# Choosing side chains for a nanobody against the RelE toxin

The target is the bacterial addiction module toxin RelE, and the binder is a nanobody.

Target sequence: MNLTLIITPEFARAVKSLLKKYRLILNDLKTLEQELSTGEAKAVELGRNCYKTRLPNSSIPVGKSGGFRIIYFYKKDDKIYLLDIYSKTEMGNIRDARLIEILKSNHLE

Starting nanobody, numbered straight along the chain rather than by an antibody scheme: DVQLQASGGGSVQAGGSLRLSCVASQNIDEYYFMGWYRQVPGSQRERVALILYEFTQYAGSVEGRFTISRDNAKNSIYLQMNNLKPEDSAVYYCRAIFSGDYWGQGTQVTVSS

The predicted pose of the binder on its target:
């Protein structure tokens, strides 16, 4: 199964912020694209048709835990909306208010 | 819908240069993931270059020879290809990902030895 990835402005801004520290992130996102588009990504449900998945961070030493976390929306169509990305080493979990705000801004309620 | 119009392909001798252009039918914003891909018949499309805001990334096989750039005032991205090699021969496609996933029609690049 191949799914189309949609980039939200919030996701792109988060990537821009992370690029200041993690210069290889765009290459890491290529791996994510492949895994999500084929339906092979392992994810945790967050409710509201949102999911969290892990992405290795190639800009930090091999074997370190705390890579990236990707938040996305999917509702059984051929589109996955990327909502947010953060480094686990810098942030614990996405807040519900943040998630709701992103969904409203993108008309994904 | 966004349409992407790629141009600038052609035939060139090895060591030569070409510049590809891709014009979008709508304004392109900095947060759009824009890029160039290439495909040889019988193979999958390969990402050659990507741009997001001011950041770029290249396939290892073209790094140092190819440069992607963006001119948002012209709704365009470009691929400057220098020191071309026969293995660079392919159909080149531009791609934009934002509110959808859009591809241009492709432009042929042929590099003779």
């Amino acid at each position: 199964m191949n799914l189309t990835l949609i980039i939200t402005p919030e996701f792109a801004r988060a990537v821009k912020s992370l690029l200041k520290k993690y210069r290889l992130i765009l290459n890491d996102l290529k791996t994510l694209e492949q895994e999500l588009s084929t339906g092979e990504a392992k994810a945790v449900e967050l409710g509201r048709n949102c999911y969290k998945t892990r992405l290795p961070n190639s800009s930090i030493p091999v074997g370190k835990s705390g890579g990236f976390r990707i938040i996305y929306f999917y509702k059984k169509d051929d589109k996955i909306y990327l909502l947010d990305i953060y480094s686990k080493t810098e942030m614990g979990n996405i807040r519900d208010a943040r998630l709701i705000e992103i969904l409203k801004s993108n008309h994904l309620e | 819908d966004v349409q992407l119009q790629a141009s600038g392909g052609g035939s060139v001798q090895a060591g030569g240069s070409l510049r590809l252009s891709c014009v979008a039918s709508q304004n392109i914003d900095e947060y759009y993931f824009m890029g160039w891909y290439r495909q040889v018949p019988g193979s999958q499309r390969e990402r050659v270059a990507l741009i997001l805001y001011e950041f770029t990334q290249y396939a290892g096989s073209v790094e140092g020879r190819f440069t992607i750039s963006r001119d948002n005032a012209k709704n365009s991205i470009y691929l400057q290809m220098n020191n071309l090699k026969p293995e660079d021969s392919a159909v080149y496609y531009c791609r934009a990902i934002f509110s959808g996933d859009y591809w241009g029609q492709g432009t042929q690049v042929t590099v003779s030895s």

The structures and the binding outcomes in this document were all computed, not measured in a laboratory.

## 1. Phe55→Asp/Phe98→Gly

Problem: The starting design is the first running best. Phe55 sits in CDR2 and Phe98 in CDR3. Does the Phe55→Asp/Phe98→Gly variant enhance binding of the binder to the target?

Solution: Yes, it is predicted to enhance binding by a large margin, and both mutations are carried forward. Phe55 rests against the target's Leu19. Asp55 keeps that contact and adds a salt bridge with the target's Lys16, which the binder's Glu54 now also reaches. At position 98, the backbone hydrogen bond to the backbone of the target's Ile7 survives the change. Acidic groups plausibly suit the positive charge of Lys16, but the two mutations arrive together, so neither can be credited alone.

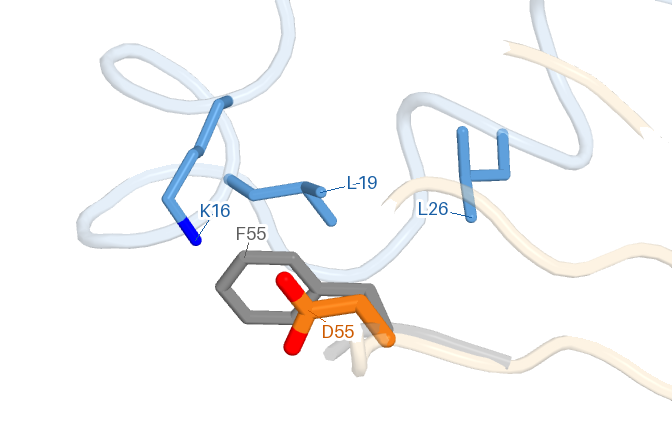
Close-up of Phe55→Asp, with the old side chain in gray, the new one in orange and the target's Lys16, Leu19 and Leu26 in blue. Only one of the repeated predictions is pictured each time, with dashes for its possible hydrogen bonds; the text goes by what most predictions agree on, which may be fewer bonds.

## 2. Arg95→Met

Problem: Arg95 lies in CDR3. Is this binder a worse binder after Arg95→Met than the running best is?

Solution: Yes, it is predicted to bind far worse, and Arg95 stays. In the running best, Arg95 forms a salt bridge with the target's Glu33. Met95 has no charge with which to replace it, and the model no longer places the complex with any confidence, so no new contacts can be read. The likely reason is the loss of a positive charge opposite an acidic target residue.

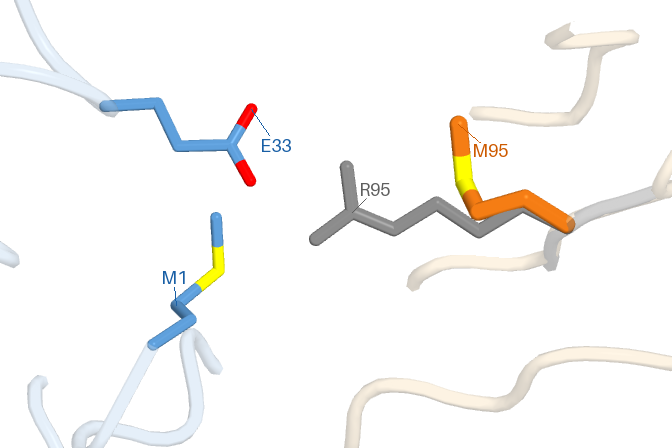
Close-up of Arg95→Met, with the variant laid onto the earlier design's pose and the target's Met1 and Glu33 shown.

## 3. Glu54→Lys/Ser99→Arg

Problem: Glu54 is in CDR2, next to Asp55, and Ser99 is in CDR3. Would Glu54→Lys/Ser99→Arg leave the binder binding the target any differently from the running best?

Solution: No, essentially no differently, according to the prediction; the running best is kept. Glu54 has a salt bridge with the target's Lys16, whereas Lys54 holds no lasting contact with the target. Ser99 only grazes the target's Ile6 and Ile7, and Arg99 only grazes Ile6. The lost salt bridge therefore seems to matter little, though a small effect from one mutation could be hiding an opposite one from the other.

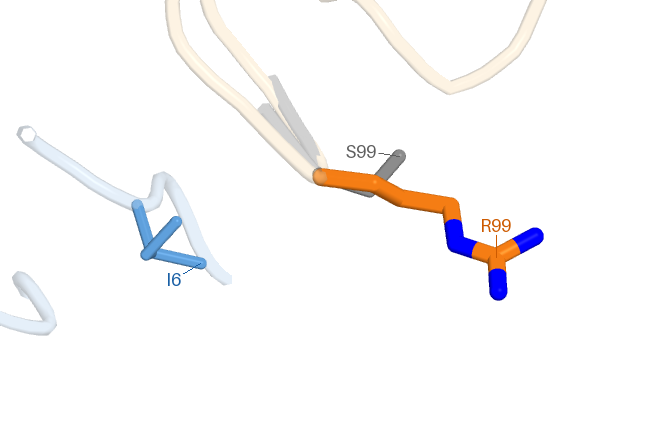
Close-up of Ser99→Arg, with the target's Ile6 shown.

## 4. Leu52→Val

Problem: Leu52 is a greasy residue in CDR2, and valine is a smaller one. Does the Leu52→Val variant enhance binding of the binder to the target?

Solution: No, it is predicted to reduce binding severely, and Leu52 stays. Leu52 touches the target's Val15 and Leu26. Val52 still meets Leu26 but loses Val15. Phe33 of the binder picks up a contact with the target's Ala12, which evidently does not make up the difference. A reasonable inference is that the shorter side chain fills this greasy patch too poorly.

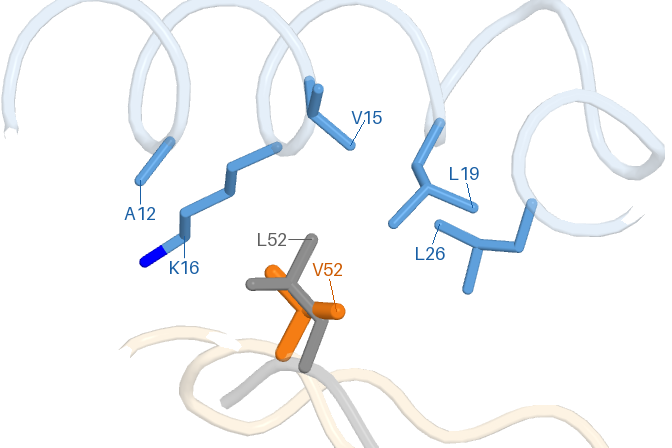
Close-up of Leu52→Val, with the target's Ala12, Val15, Lys16, Leu19 and Leu26 shown.

## 5. Phe33→Tyr

Problem: Phe33 is in CDR1. Tyrosine keeps its aromatic ring and adds a hydroxyl group. Is this binder a worse binder after Phe33→Tyr than the running best is?

Solution: Yes, it is predicted to bind worse, so Phe33 is retained. Phe33 lies against the target's Ile7, Val15 and Leu29, all greasy. Tyr33 keeps Ile7 and Leu29 but loses Val15, and its hydroxyl gains no recorded partner. The added polar group probably sits uneasily in such greasy surroundings.

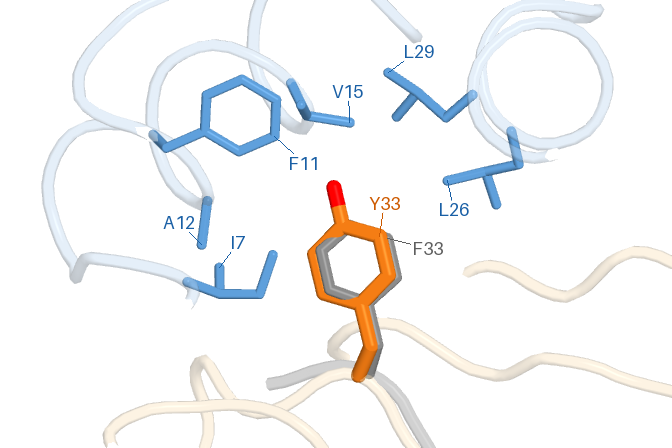
Close-up of Phe33→Tyr, with the target's Ile7, Phe11, Ala12, Val15, Leu26 and Leu29 shown.

## 6. Leu52→Phe

Problem: Position 52 in CDR2 is changed again, this time from leucine to a larger, aromatic residue. Would Leu52→Phe leave the binder binding the target any differently from the running best?

Solution: Yes, more strongly, by prediction, and Phe52 is carried forward. Leu52 meets Val15 and Leu26 of the target; Phe52 meets both and also reaches Ala12, Lys16 and Leu19. Elsewhere, the binder's Tyr31 gains a hydrogen bond to the backbone of the target's Ile7, and Gln57 gains one to Asn27. The simplest inference is that a larger greasy side chain covers more of this mostly greasy surface.

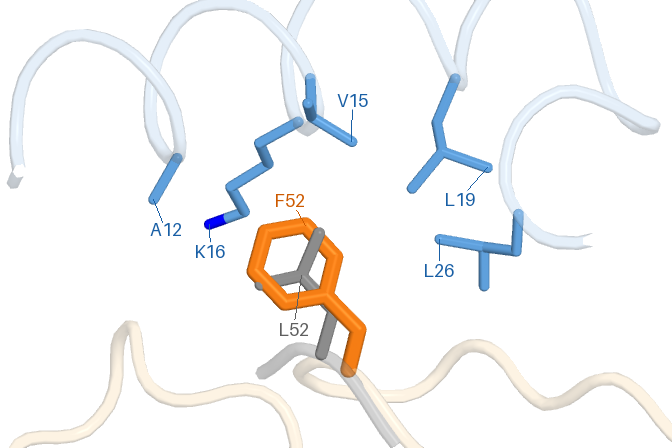
Close-up of Leu52→Phe, with the target's Ala12, Val15, Lys16, Leu19 and Leu26 shown.

## 7. Gly98→Glu

Problem: Gly98, in CDR3, has no side chain; glutamate brings a long, negatively charged one. Does the Gly98→Glu variant enhance binding of the binder to the target?

Solution: No, it is predicted to reduce binding drastically, and Gly98 stays. The backbone of Gly98 hydrogen-bonds with the backbone of the target's Ile7. With Glu98 the modelled complex is too uncertain to show whether that bond persists. The starting design carries a bulky Phe98 with the same backbone bond, so size alone is a weak explanation; a charge placed beside greasy Ile7 is a likelier one.

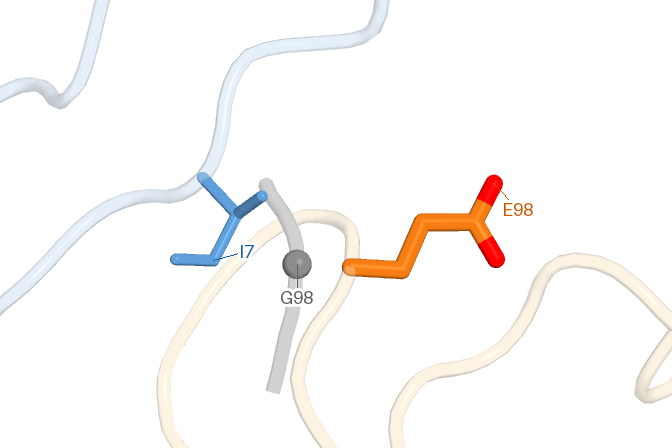
Close-up of Gly98→Glu, with the variant laid onto the earlier design's pose and the target's Ile7 shown.

## 8. Tyr31→Ile

Problem: Tyr31 is in CDR1. Isoleucine is greasy, with neither ring nor hydroxyl. Is this binder a worse binder after Tyr31→Ile than the running best is?

Solution: Yes, it is predicted to bind worse, and Tyr31 stays. The tyrosine touches the target's Ile7, Pro9 and Ala12 and hydrogen-bonds to the backbone of Ile7. Ile31 keeps Pro9 and Ala12 but loses both links to Ile7. This spot may favor a side chain with some polar character over a purely greasy one.

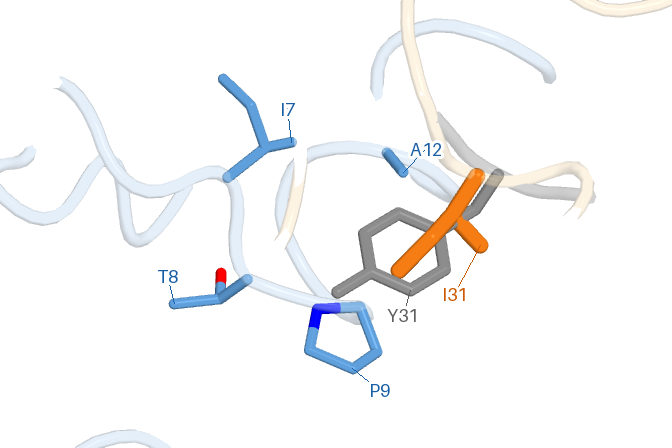
Close-up of Tyr31→Ile, with the target's Ile7, Thr8, Pro9 and Ala12 shown.

## 9. Tyr31→Ser

Problem: Serine at the same CDR1 position is small but keeps a hydroxyl group. Would Tyr31→Ser leave the binder binding the target any differently from the running best?

Solution: No, essentially no differently, by prediction, and the running best keeps Tyr31. Ser31 makes only a glancing contact with the target's Ala12, so nearly everything Tyr31 does is gone. Two contacts appear elsewhere: the backbone of the binder's Arg47 hydrogen-bonds to the target's Lys30, and the side chain of Asp101 to the backbone of Leu5. These may compensate. Tyr31's own contacts, then, do not look indispensable.

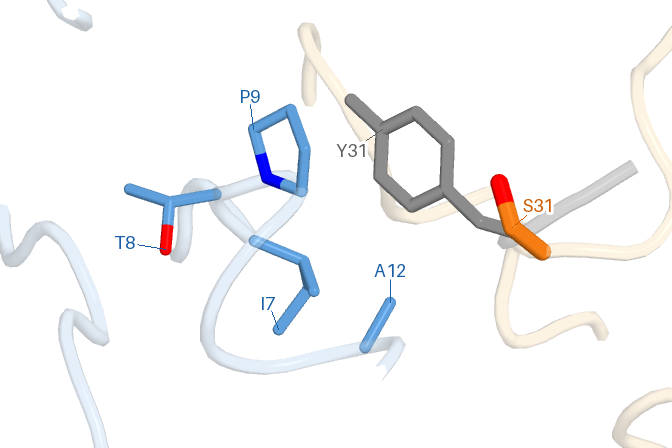
Close-up of Tyr31→Ser, with the target's Ile7, Thr8, Pro9 and Ala12 shown.

## 10. Phe52→Tyr

Problem: Phe52 in CDR2 gives way to tyrosine, its near twin with an added hydroxyl. Does the Phe52→Tyr variant enhance binding of the binder to the target?

Solution: No, it is predicted to reduce binding by a large margin, and Phe52 stays. Phe52 lies against Ala12, Val15, Lys16, Leu19 and Leu26 of the target. For Tyr52 the model settles on no reliable arrangement, so its contacts are unknown. As the ring is retained, the likely culprit is the polar hydroxyl in a largely greasy setting.

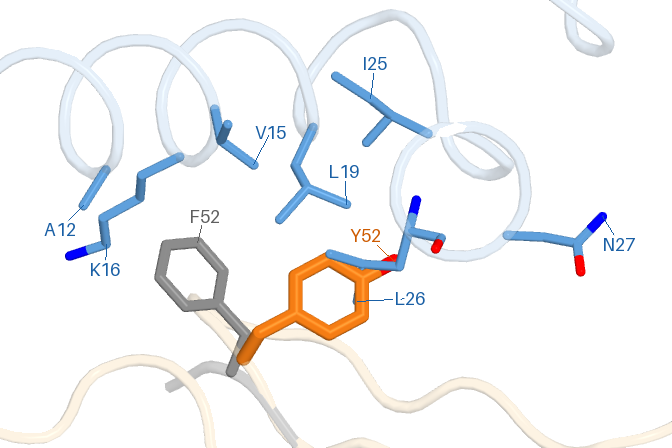
Close-up of Phe52→Tyr, with the variant laid onto the earlier design's pose and the target's Ala12, Val15, Lys16, Leu19, Ile25, Leu26 and Asn27 shown.

## 11. Phe52→Trp/Asp55→Asn

Problem: Both residues are in CDR2. One mutation enlarges the aromatic side chain, and the other removes a negative charge. Is this binder a worse binder after Phe52→Trp/Asp55→Asn than the running best is?

Solution: Yes, it is predicted to bind far worse, and neither mutation is kept. Trp52 reaches Ile7, Phe11 and Leu29 of the target while keeping Ala12, Val15 and Leu26, but it loses Lys16 and Leu19. Asn55 holds Leu19 and adds Leu26. Around them, Tyr31 and Arg47 of the binder lose their hydrogen bonds to the target's backbone, and Arg47 ends up near the like-charged Lys30. Tryptophan may be too large to fit without disturbing its neighbors, but the pair cannot be separated.

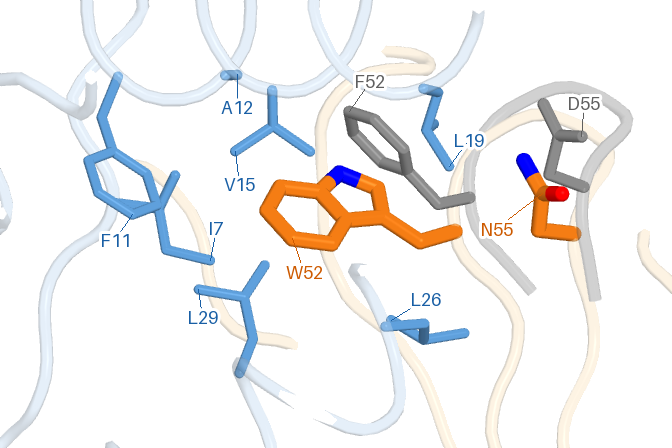
Close-up of Phe52→Trp/Asp55→Asn, with the target's Ile7, Phe11, Ala12, Val15, Leu19, Leu26 and Leu29 shown.

## 12. Tyr31→Met/Arg95→Glu

Problem: Tyr31 in CDR1 becomes a flexible greasy residue, while Arg95 in CDR3 has its charge reversed. Would Tyr31→Met/Arg95→Glu leave the binder binding the target any differently from the running best?

Solution: Yes, far more weakly, by prediction, and both original residues stay. Tyr31 contacts Ile7, Pro9 and Ala12, and Arg95 pairs with the target's Glu33. The variant's modelled complex is unreliable, so neither new side chain can be assigned contacts. Glu95 would set negative against negative at Glu33, a plausible source of harm, but this trial alone cannot divide the blame.

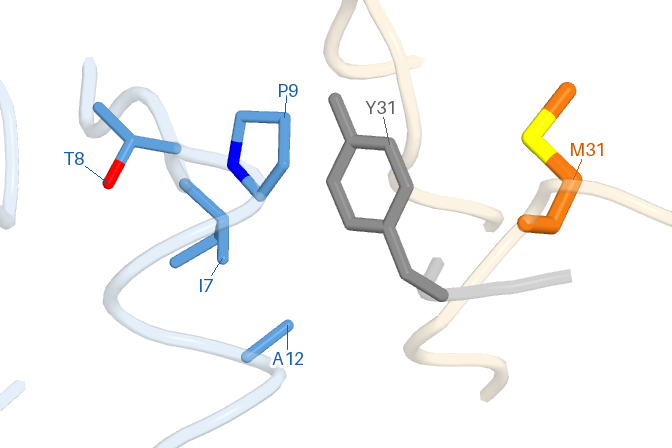
Close-up of Tyr31→Met, with the variant laid onto the earlier design's pose and the target's Ile7, Thr8, Pro9 and Ala12 shown.

## 13. Thr56→Leu/Ile97→Tyr

Problem: Thr56 is in CDR2 and Ile97 in CDR3. Does the Thr56→Leu/Ile97→Tyr variant enhance binding of the binder to the target?

Solution: No, it is predicted to reduce binding greatly, and neither mutation is kept. Thr56 has only a marginal contact with the target's Leu26, and Leu56 has no stable one. Tyr97 keeps Ile97's contacts with Leu5 and Ile7 and adds Glu33. Meanwhile the binder's Tyr31 loses its links to Ile7 and Pro9, as neighboring Tyr32 moves against Ile7 and Ala12. These contacts do not account for so large a loss, and the two mutations are not tested apart.

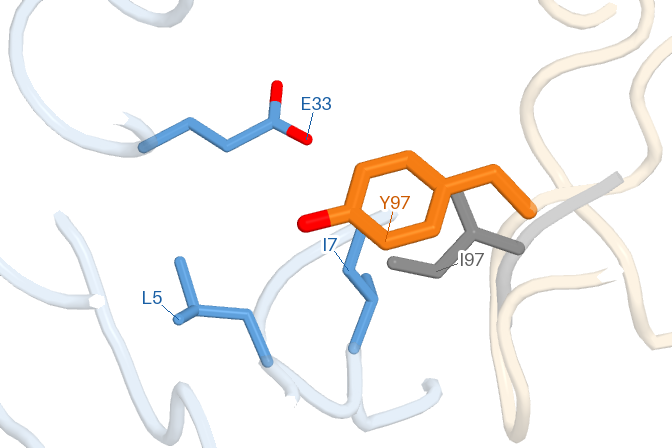
Close-up of Ile97→Tyr, with the target's Leu5, Ile7 and Glu33 shown.

## 14. Tyr31→Met

Problem: Here the CDR1 mutation from tyrosine to methionine is tried by itself. Is this binder a worse binder after Tyr31→Met than the running best is?

Solution: Yes, it is predicted to bind far worse, and Tyr31 stays. The nanobody is modelled in a different position on the target, where Met31 has no stable contact, so all of Tyr31's interactions are gone. Methionine, like isoleucine, lacks the hydroxyl that tyrosine and serine share, which fits a preference for some polarity here. It also shows that Tyr31→Met is enough by itself to cause a large predicted loss.

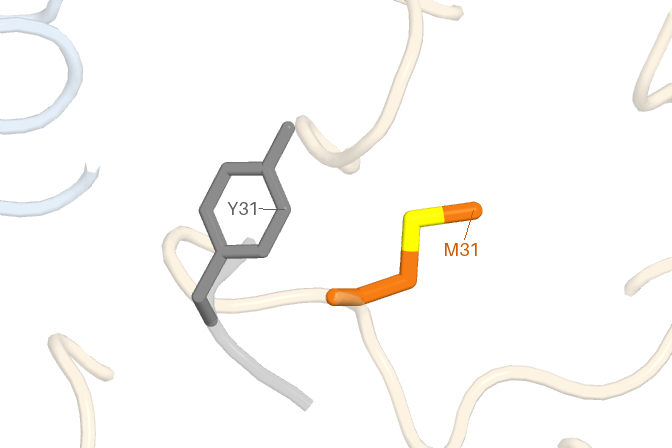
Close-up of Tyr31→Met, with the old binder laid onto the new pose and no target residue close enough to be drawn.

## 15. Gln57→Asp

Problem: Gln57 is in CDR2. Aspartate is shorter and negatively charged. Would Gln57→Asp leave the binder binding the target any differently from the running best?

Solution: Yes, more strongly, by prediction, and Asp57 is carried forward. Gln57 touches the target's Leu26 and Asn27 and hydrogen-bonds to Asn27; Asp57 keeps the touch but not the hydrogen bond. In CDR1, Tyr32 takes over contacts with Ile7, Pro9 and Ala12 as Tyr31 gives up its links to Ile7 and Pro9. The contacts do not clearly explain the gain, since Asp57 itself makes fewer of them.

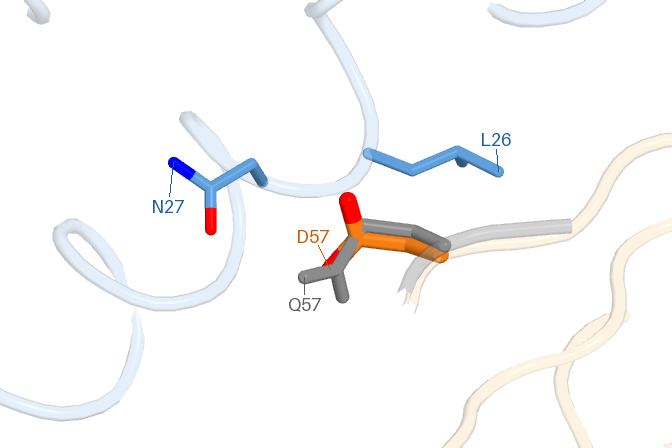
Close-up of Gln57→Asp, with the target's Leu26 and Asn27 shown.

## 16. Phe33→Leu

Problem: Phe33 in CDR1 is exchanged for a smaller greasy residue without a ring. Does the Phe33→Leu variant enhance binding of the binder to the target?

Solution: No, it is predicted to reduce binding, and Phe33 stays. Phe33 now touches Ile7, Phe11, Val15 and Leu29 of the target; Leu33 keeps only Ile7. The binder's Arg47 also loses its hydrogen bond to the backbone of Leu26, and Leu50 loses its contact with that residue. Leucine is greasy enough but probably too small to fill the space.

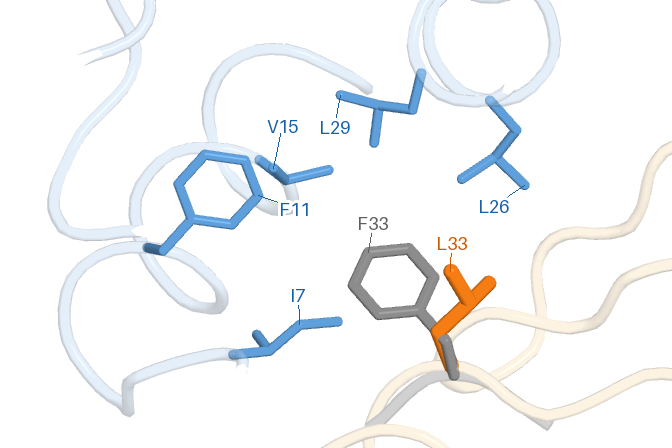
Close-up of Phe33→Leu, with the target's Ile7, Phe11, Val15, Leu26 and Leu29 shown.

## 17. Phe52→Ile

Problem: In CDR2, Phe52 is replaced by isoleucine, which is greasy but smaller and not aromatic. Is this binder a worse binder after Phe52→Ile than the running best is?

Solution: Yes, it is predicted to bind far worse, and Phe52 stays. Phe52 covers Ala12, Val15, Lys16, Leu19 and Leu26, while the complex with Ile52 is modelled too uncertainly to read. Greasiness alone evidently does not satisfy this position; the lost size and ring are the probable reasons.

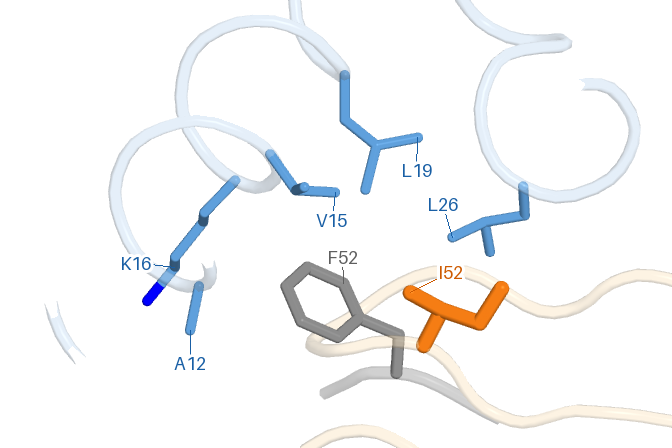
Close-up of Phe52→Ile, with the variant laid onto the earlier design's pose and the target's Ala12, Val15, Lys16, Leu19 and Leu26 shown.

## 18. Phe52→Pro

Problem: Proline, small and rigid, takes the place of Phe52 in CDR2. Would Phe52→Pro leave the binder binding the target any differently from the running best?

Solution: Yes, far more weakly, by prediction, and Phe52 stays. The same five target residues lose their aromatic partner, and no trustworthy arrangement replaces it. Proline is too small to cover that surface, and its rigidity may also disturb the loop.

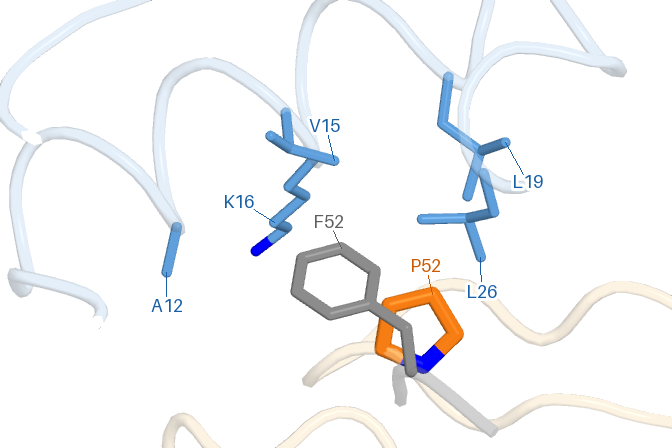
Close-up of Phe52→Pro, with the target's Ala12, Val15, Lys16, Leu19 and Leu26 shown.

## The overall best design

The overall best is the variant from trial 15, which carries Phe55→Asp, Phe98→Gly, Leu52→Phe and Gln57→Asp. It is predicted to bind far better than the starting design.

Final nanobody sequence: DVQLQASGGGSVQAGGSLRLSCVASQNIDEYYFMGWYRQVPGSQRERVALIFYEDTDYAGSVEGRFTISRDNAKNSIYLQMNNLKPEDSAVYYCRAIGSGDYWGQGTQVTVSS

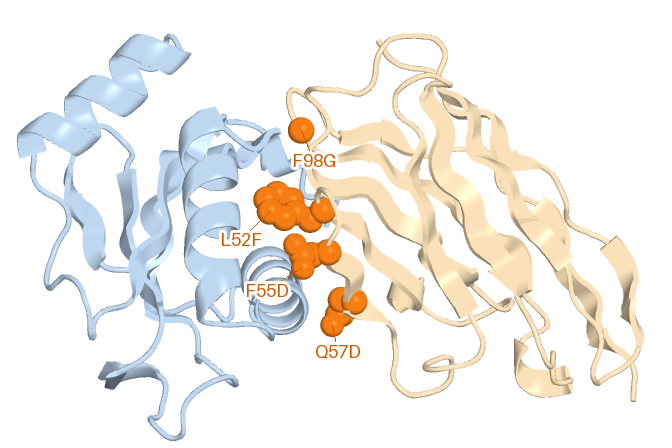
The whole final complex, with the target in pale blue, the binder in pale orange and the side chains that differ from the start as orange spheres.

## What this target wants from a binder

The predictions favor a greasy center with charges placed around it. Position 52 is the most thoroughly tested. It favors phenylalanine, which covers Ala12, Val15, Lys16, Leu19 and Leu26 of the target. Leucine serves less well, and valine, isoleucine, proline and tyrosine are best avoided. Tryptophan also looks poor, though it was tried only alongside Asp55→Asn. Position 33 likewise favors phenylalanine against Ile7, Phe11, Val15 and Leu29: tyrosine adds unwanted polarity, and leucine is too small.

Position 95 favors a positive charge facing the target's Glu33. Losing it is costly in the predictions, and reversing it looks unwise, though that was tested only together with Tyr31→Met. On the other side, acidic residues suit the neighborhood of Lys16 and Arg23; in the final model Asp55 pairs with Arg23. Asp55 entered together with Gly98, however, so their separate value is unknown, and the nearby Glu54 seems dispensable. Asp57 is favored over glutamine for reasons the contacts leave open.

At position 98, the backbone bond to Ile7 is worth preserving, and glutamate should be avoided. Position 31 tolerates tyrosine or serine but not isoleucine or methionine, while neighboring Tyr32 can take over contacts with Ile7, Pro9 and Ala12. Ile97 rests against Leu5 and Ile7, and its replacement by tyrosine fared badly, but only in company with Thr56→Leu. Arg47, Leu50 and Asp101 also contribute contacts in the final model; none was mutated, so what those positions need remains untested.